# An antibody Fv against a NIL domain-containing protein

A phenylalanine sits at the end of a short helix, just after an arginine and an aspartate. It marks the site on the target, a NIL domain-containing protein from Lactobacillales, shown here by a sequence that may be a single domain. All structures and binding effects below are computed, and none is measured.

Target sequence: ALVHNLKDNEVFARLSYVGYTTDEPLIAGLFRDFNVTANILYGNIEILQETPVGSLLVILSGESAQLKAALGTLRDHHVTVELIKGGQSL

Starting Fv: VH: EVQLQQSGAELVKPGASVKLSCTASGFTIRSNAIHWVKQRPEQGLEWIGRIDLRNGNIKYDPKFQGKATITADTSSNSAYLQLSSLTSEDTAVYYCSRNYGKNFLDYWGQGTLVTVSA VL: DIQMTQSPSSLSASLGGKVTITCKASQDIDIRLAWYQHKPGKGPRLLIHYSFAPRPGIPSRFSGSGSGRDYSFSISNLEPEDIATYYCLQADTPPTFGGGTKLEIK

Here is the predicted structure of the unmutated complex.
């Protein structure tokens, strides 16, 4: 029952890190570049051979076009994005 | 501060080869990809290729196959562009740039002028 | 490869004015489009990526829009420092540049 009243500008998603090496600060970059905030609800990330692996459950907040760009950036950095609730047009 | 520092200008004769360097500071190339871009005098920008040090893959624009060789040395945090069999068509400024996301180029070096003259 | 058609090739505008530059891709690039400013003697500067998202520190008078194949870039309140050549880049694989737009202030 973590996401009962999702606002219109919010998306509930699972972000999965699949072992691709990067030093890019992806979560901070969402706000920096797109004015998209990420509220991390749950997650487990382990570093295996200097590579992050695992997943985060997040609420992403921002305007629709900026959310789309933010999700595209995550995918372009090899983060798997699963939209659990909201964001149907993304 | 992210910076890419390129080697100095080159004056070379036709038929020779030249090797240009691009040294990164503020990030490690081992976790990144580096692109090379050509600009002839009074012309636009042309993508030459990239080296992705995360997986070792190198890709070239077909136009530069056989002309350009991209290498890197993670111990010196540097990438290199070698140009072979130089002709007047190779006179240009050559830039290196850091990859962002799929193939955006977010930080650029200052460029290295190569002049091919008999 | 994806071809980028950039227009116009040159512009002349007054200080304080507004200019618009366009790029058309030969296929859908899903907002993977960047705009660069290039001044002689320097490396190009990334202004905007993902069609509309400015990089940190880029003045708000620079803006971008578009999706699919059609993209535009505008500079409002033109300043003397904006004299430069501007390029689009599509960031799909392999990346390709538009032909450039040389901006002059009259």
């Amino acid at each position: 029952a973590l996401v009962h009243n999702l606002k219109d500008n919010e998306v509930f998603a699972r972000l999965s890190y699949v072992g691709y090496t990067t030093d890019e600060p992806l979560i901070a970059g969402l706000f920096r570049d797109f004015n998209v905030t990420a509220n991390i609800l749950y997650g487990n990330i382990e570093i295996l051979q200097e590579t992050p692996v695992g997943s985060l459950l997040v609420i992403l907040s921002g305007e629709s076009a900026q959310l789309k760009a933010a999700l595209g950036t995550l995918r372009d950095h090899h983060v798997t994005v699963e939209l659990i609730k909201g964001g149907q047009s993304l | 501060e992210v910076q890419l520092q390129q080697s100095g200008a080159e004056l070379v004769k036709p038929g020779a080869s030249v090797k240009l360097s691009c040294t990164a500071s503020g990030f490690t190339i081992r976790s990144n990809a580096i692109h090379w871009v050509k600009q002839r005098p009074e012309q636009g920008l042309e993508w030459i290729g990239r080296i992705d040090l995360r997986n070792g893959n190198i890709k070239y624009d077909p136009k530069f196959q056989g002309k350009a060789t991209i290498t890197a040395d993670t111990s010196s945090n540097s990438a290199y562009l070698q140009l072979s069999s130089l002709t007047s068509e190779d006179t240009a400024v050559y830039y290196c740039s850091r990859n962002y996301g799929k193939n955006f180029l977010d930080y650029w070096g200052q460029g290295t002028l190569v002049t091919v003259s008999a | 490869d994806i071809q980028m058609t950039q227009s116009p090739s040159s512009l002349s505008a007054s200080l304080g004015g507004k200019v618009t530059i366009t790029c058309k891709a030969s296929q859908d690039i899903d907002i993977r489009l960047a705009w660069y400013q290039h001044k002689p003697g320097k490396g190009p500067r990334l202004l905007i990526h993902y069609s509309f998202a400015p990089r940190p520190g880029i003045p708000s008078r620079f803006s971008g829009s578009g999706s699919g194949r059609d993209y535009s870039f505008s500079i409002s309140n033109l300043e003397p420092e904006d004299i430069a050549t501007y390029y689009c880049l599509q960031a799909d694989t392999p990346p390709t540049f538009g032909g450039g737009t040389k901006l002059e202030i009259k």

HC and LC denote the binder's heavy and light chains, each numbered sequentially. That phenylalanine is target F34, and the site also takes in a second helix, including A65 to D76, and a loop carrying D23 and E24. Each mutant is built on the reference, the best design so far, and compared with it.

## The heavy-chain loops and the light-chain rim

The first mutant combines HC F27P, R54D and Y100W. F27 grazes target D23, and R54 rests on and hydrogen-bonds to target Y20. Y100, in CDR-H3, lies against target E24, T73 and H77 and hydrogen-bonds to D33. The trio is likely to be highly detrimental to binding. No reliable pose emerges, and the damage cannot be assigned to any one mutation.

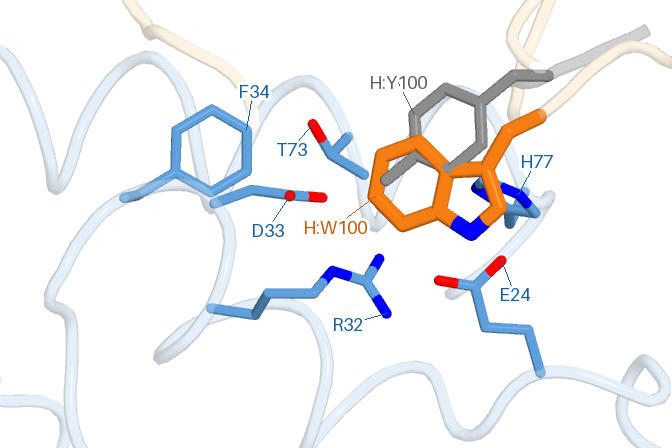
HC Y100W near target E24, D33, T73 and H77, with the old side chain gray, the new one orange and target residues blue. Here and below, any dashes link polar atoms that lie close in one sampled model; the discussion ignores those that don't recur across predictions.

HC R30S and LC D30Y replace residues that just reach target E50 and K68, respectively. The pair is a predicted regression from the reference. Neither new residue holds a contact, and HC S31 loses target D23 while HC R54 loses its hydrogen bond to target Y20. Each mutation removes a charge facing an opposite one, which may matter even at the rim.

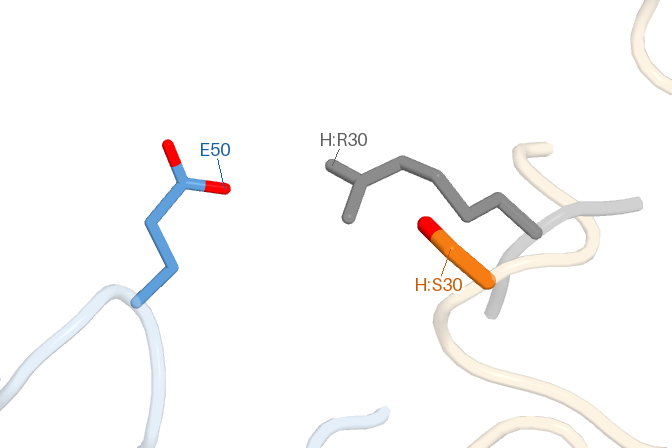
HC R30S with target E50.

HC G101S alters a CDR-H3 glycine whose backbone hydrogen-bonds to target H77. Computed affinity falls sharply. The complex has no dependable pose, suggesting that the loop needs either the backbone freedom of glycine or the room it leaves.

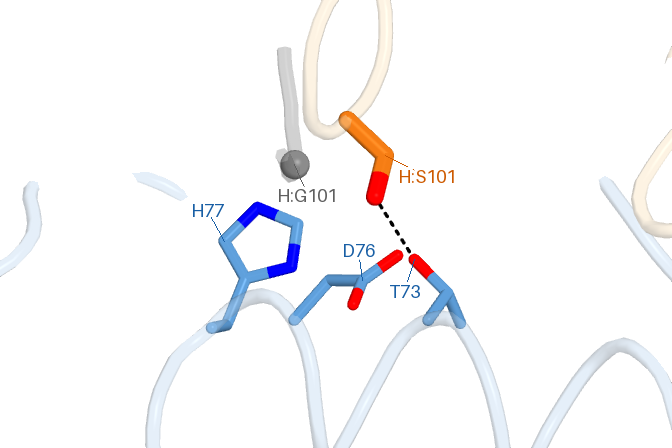
HC G101S with target T73, D76 and H77.

HC Y100L changes only the tyrosine that spans target E24, D33, T73 and H77. This form is predicted to grip the target far less tightly. Again the pose is unresolved. Leucine lacks both the flat ring and the hydroxyl, and this partly polar patch probably suits a residue with both.

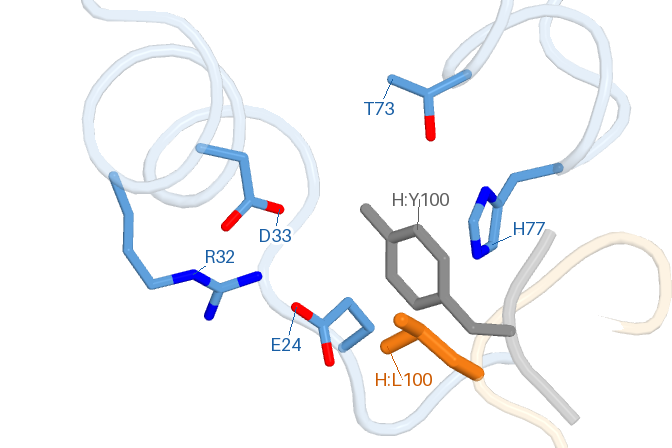
HC Y100L with target E24, D33, T73 and H77.

HC Y100K replaces the same tyrosine, together with LC F52L, where phenylalanine covers target A65, Q66 and A69. Once both are introduced, the Fv becomes a weaker binder in the model. No trustworthy pose is found. Lysine might seem suited to the nearby acids, but every mutant lacking HC Y100 has left the pose uncertain, which casts suspicion on that change without clearing F52L.

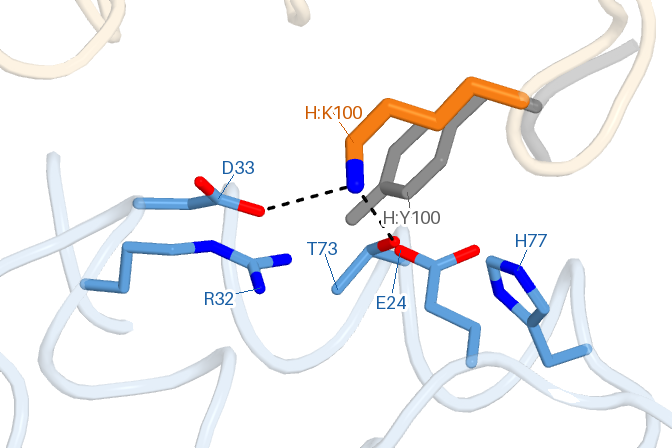
HC Y100K with target E24, D33, T73 and H77.

LC D30M removes the CDR-L1 aspartate that brushes target K68. It is likely to be detrimental to binding. Methionine finds no lasting partner, and HC S31 again slips off target D23. With both tyrosine and methionine appearing in poorer designs, the negative charge here plausibly helps attract the lysine.

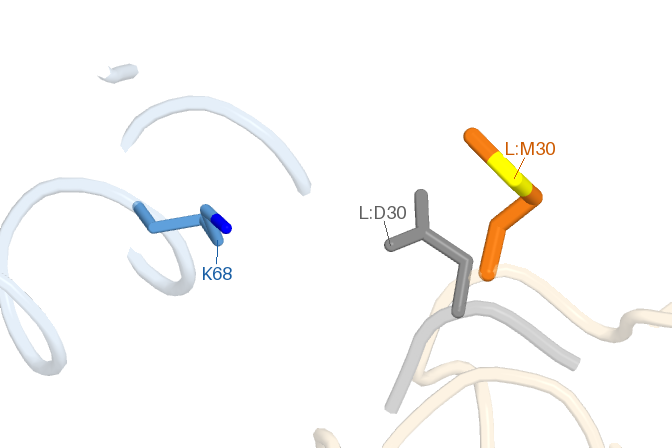
LC D30M with target K68.

## Around target D23 and D33

LC P54L and T93S change a CDR-L2 proline that skims target D33 and a CDR-L3 threonine with no stable contact. The pair is a predicted improvement and becomes the reference. L54 still only skims D33, and S93 stays clear of the target. HC Y100 loses its hydrogen bond to D33, and LC H49 loses target D33 and F34, so the contacts do not explain the gain. Removing proline may relax the loop, but neither mutation is isolated.

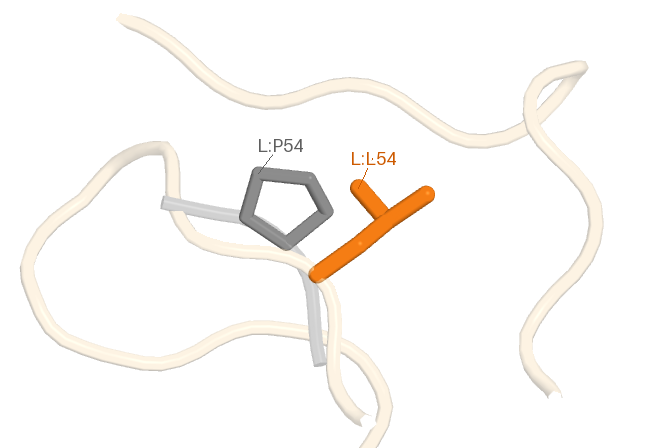
LC P54L, with no target residue close enough to draw.

HC S31E replaces a CDR-H1 serine that now only grazes target D23. Predicted affinity drops steeply. The glutamate puts a negative charge beside D23, and repulsion is the likely cost. Contacts also shuffle elsewhere: HC Y100 regains its hydrogen bond to target D33 but leaves E24, and HC R54 no longer rests on target Y20.

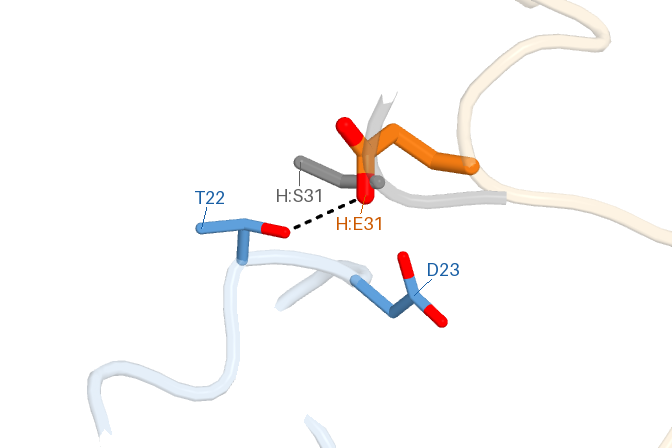
HC S31E with target T22 and D23.

LC L54Y exchanges the leucine at the fringe of target D33 for an aromatic ring. This form is expected to hold the target less tightly. Tyrosine makes no persistent contact, although HC Y100 recovers its hydrogen bond to D33. The contacts offer no clear cause, and that bond is evidently a poor guide to the outcome.

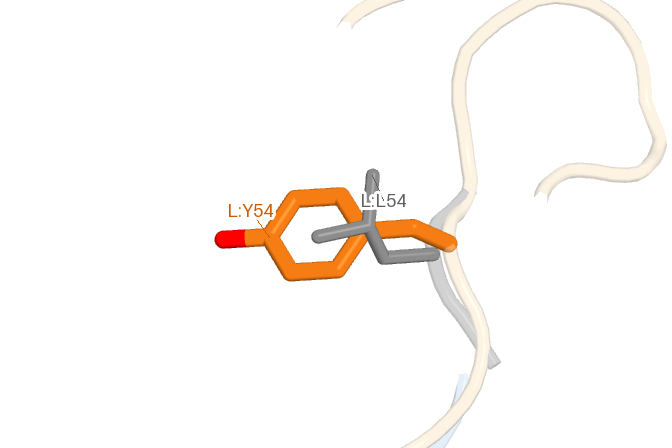
LC L54Y, with no target residue close enough to draw.

HC S31Y, HC N55W and LC A53K go in together. S31 and N55 lightly touch target D23 and Y20, respectively, while A53 sits against target D33 and F34. With all three, the Fv becomes a much weaker binder in the model. The pose shifts: Y31 lies on target G19, Y20 and T51, hydrogen-bonding to T51 and the E50 backbone, and W55 meets target H78. K53 forms a salt bridge with target D33 but approaches the positive target R32. LC Y50 comes off target F34, so the new contacts may come at the expense of central packing.

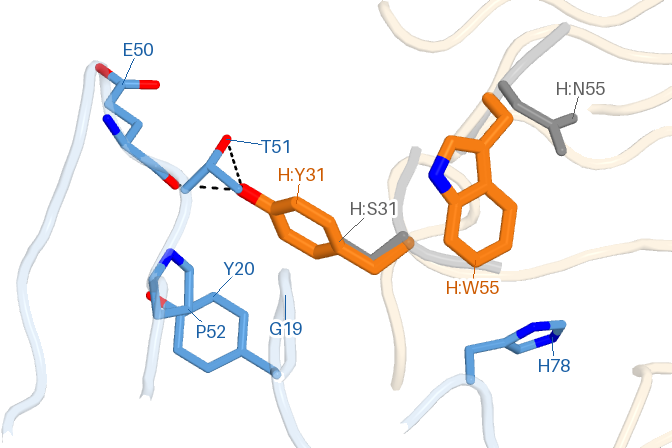
HC S31Y and N55W with target G19, Y20, E50, T51 and H78, the old binder overlaid on the new pose.

HC N32R replaces an asparagine that has only slight contact with target D23 in the current reference. It is likely to be beneficial for binding and is carried forward. The arginine forms salt bridges with target D23 and E24, and neighbouring HC S31 gains a hydrogen bond to D23. A long, positive side chain appears to suit this acidic loop, consistent with the predicted penalty for glutamate next door.

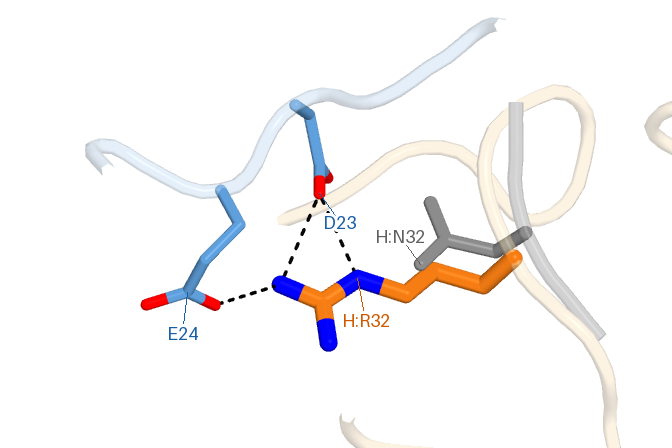
HC N32R with target D23 and E24.

## The light chain across the target helices

LC R32Y and P56L change an arginine that forms a salt bridge with target D76 and a proline resting on target R32. The pair is a large predicted regression. Y32 lies against D76 and hydrogen-bonds to it, while L56 stays on target R32. Trading a charged pair for a neutral hydrogen bond is a plausible cause.

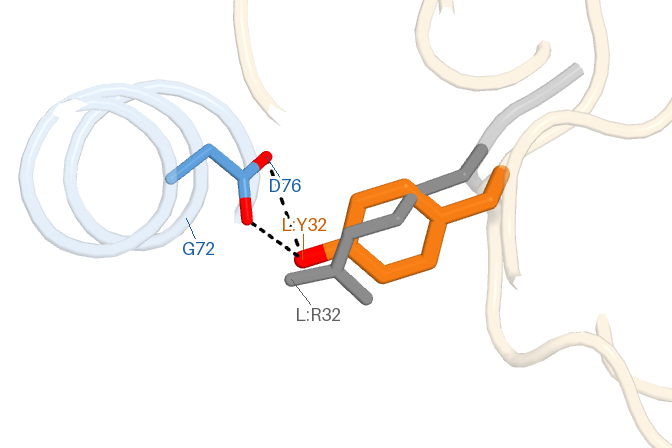
LC R32Y with target G72 and D76, from the double mutant.

LC R32Y alone replaces the same salt-bridging arginine and leaves P56 in place. Computed affinity is again far below the reference. Tyrosine makes the same contacts with target D76, so this mutation suffices for a large loss. In this pose, the ring and hydroxyl apparently cannot make up for the charge.

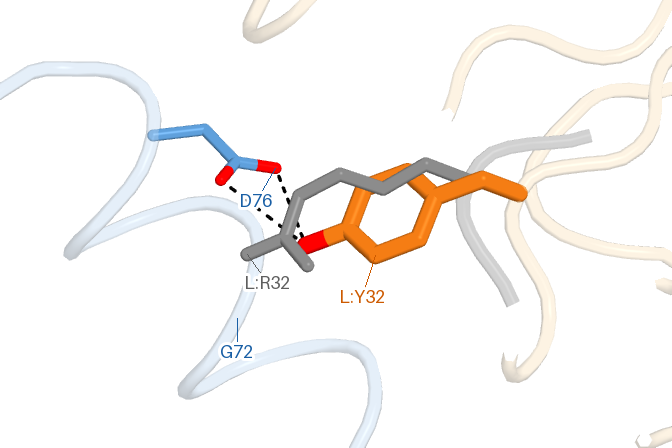
LC R32Y with target G72 and D76, from the single mutant.

LC S51E changes a CDR-L2 serine with no regular target partner. This form is predicted to bind about as tightly as the reference, which stays unchanged. The glutamate finds no partner either, and a new hydrogen bond from HC Y100 to target T73 brings no clear benefit.

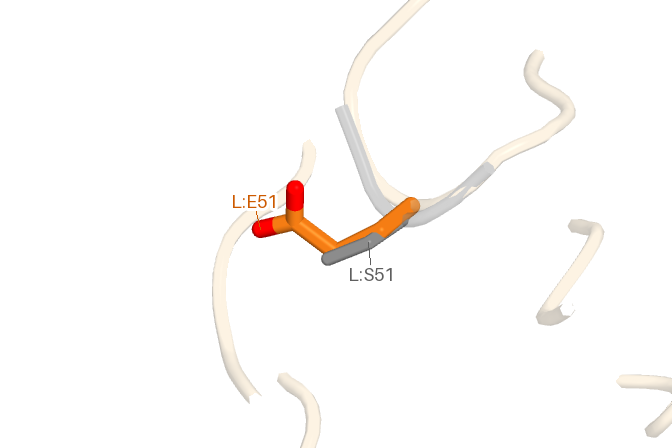
LC S51E, with no target residue close enough to draw.

LC R32Y, S51E and P56L are now combined. In the reference, LC R32 pairs with target D76, S51 is unengaged and P56 leans on target R32. Once all three are introduced, the Fv becomes a tighter binder in the model, and this mutant is the new reference.

The pose shifts. E51 forms a salt bridge with target K68, L56 settles on target D33, F34 and N35, and Y32 contacts D76 as it did in the earlier mutants. HC Y100 rests on and hydrogen-bonds to target D33. HC S31 and R32 give up target D23, and HC R32 nears the like-charged target R32. Only S51E separates this mutant from the poorly faring double, yet alone it is neutral. The mutations therefore seem to cooperate, supporting a pose in which the glutamate can reach the lysine.

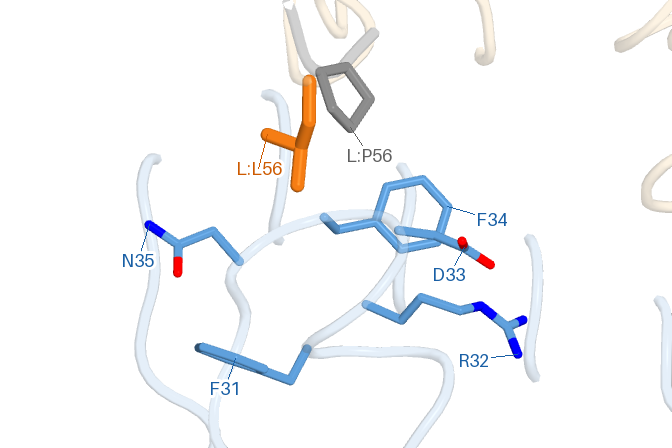
LC P56L with target R32, D33, F34 and N35, the old binder overlaid on the new pose.

## CDR-H3 and CDR-L2 in the shifted pose

HC G101K replaces the glycine, which now just touches target D76. It is likely to be strongly detrimental to binding. Lysine lies against target T73 and H77 but brings its charge near target R32, and HC K102 loses its backbone hydrogen bond to D76. Repulsion may contribute, but neutral serine also fares badly, so the simpler inference is that this position tolerates side chains poorly.

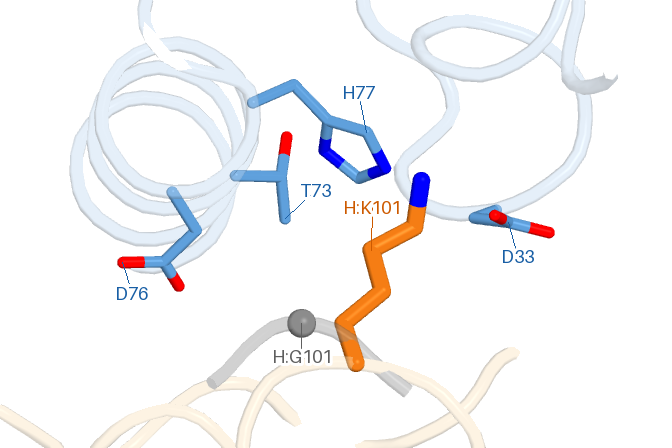
HC G101K with target D33, T73, D76 and H77.

LC F52A removes a ring that now only brushes target A65. The prediction shows essentially no change, and the reference keeps F52. Alanine makes the same faint contact, suggesting that the ring contributes little in this pose.

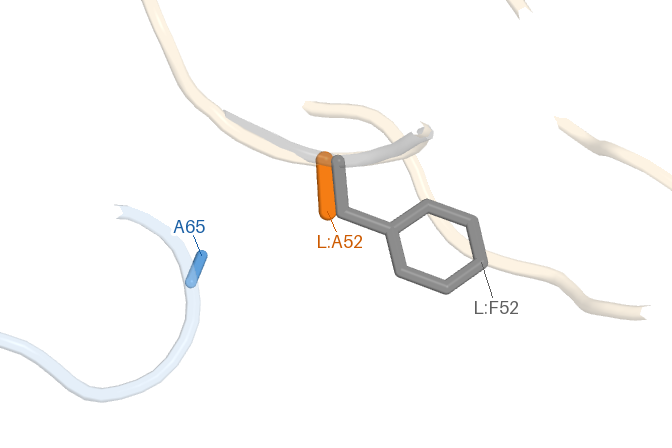
LC F52A with target A65.

LC L56T replaces the leucine lying across target D33, F34 and N35. Predicted affinity decreases. Threonine hydrogen-bonds to the backbone of target R32 and D33 but no longer covers F34. At this exposed edge, bonds that compete with water probably offer less than leucine's nonpolar contact.

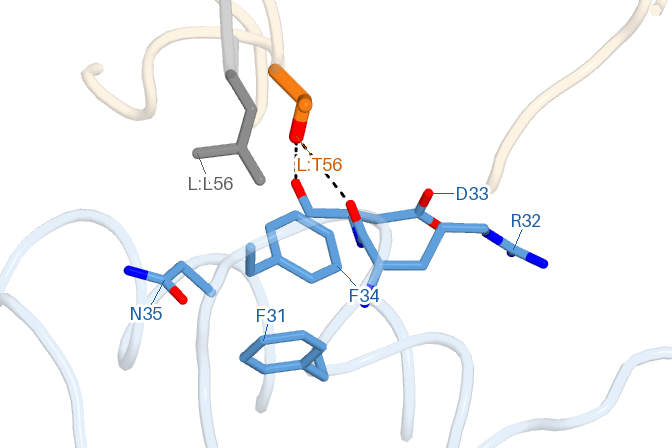
LC L56T with target R32, D33, F34 and N35.

## The complete interface

The best design carries HC N32R and LC R32Y, S51E, P54L, P56L and T93S. It is predicted to bind far better than the starting Fv, with a confidently modelled interface.

Final Fv: VH: EVQLQQSGAELVKPGASVKLSCTASGFTIRSRAIHWVKQRPEQGLEWIGRIDLRNGNIKYDPKFQGKATITADTSSNSAYLQLSSLTSEDTAVYYCSRNYGKNFLDYWGQGTLVTVSA VL: DIQMTQSPSSLSASLGGKVTITCKASQDIDIYLAWYQHKPGKGPRLLIHYEFALRLGIPSRFSGSGSGRDYSFSISNLEPEDIATYYCLQADSPPTFGGGTKLEIK

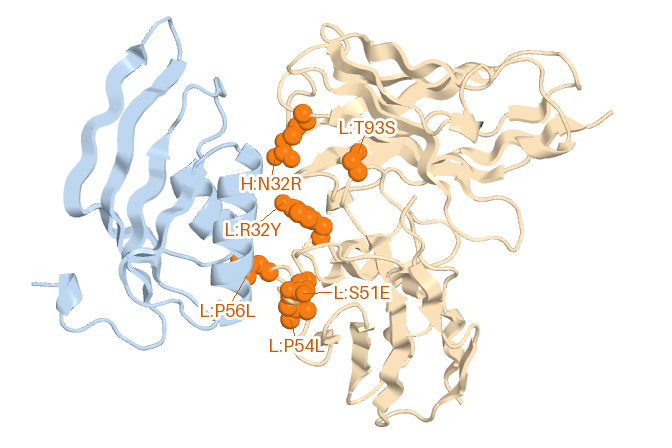
The whole final complex, with the target pale blue, the binder pale orange and side chains that differ from the start as orange spheres.

The predictions favor aromatic and nonpolar cover for target F34, supplied by HC Y100 and LC H49, Y50 and L56. LC Y50 also spans target A69, G72 and T73 and hydrogen-bonds to D76, though it is never varied. In CDR-H3, they favor tyrosine at HC 100 and glycine at HC 101, beside the K102 backbone that meets target D76.

Around this core they favor complementary charge: arginine at HC 32 for target E24, and acids at LC 30 and 51 on the K68 side. Target D76 prefers arginine at LC 32 in the earlier pose, and tyrosine is favored only together with LC E51 and L56. Leucine is preferred to tyrosine at LC 54, whose backbone finally hydrogen-bonds to target Q66, while LC 52 tolerates a small residue.

The predictions argue against an acid beside target D23, a side chain at HC 101, replacing HC Y100, and trading the leucine over target F34 for a small polar residue.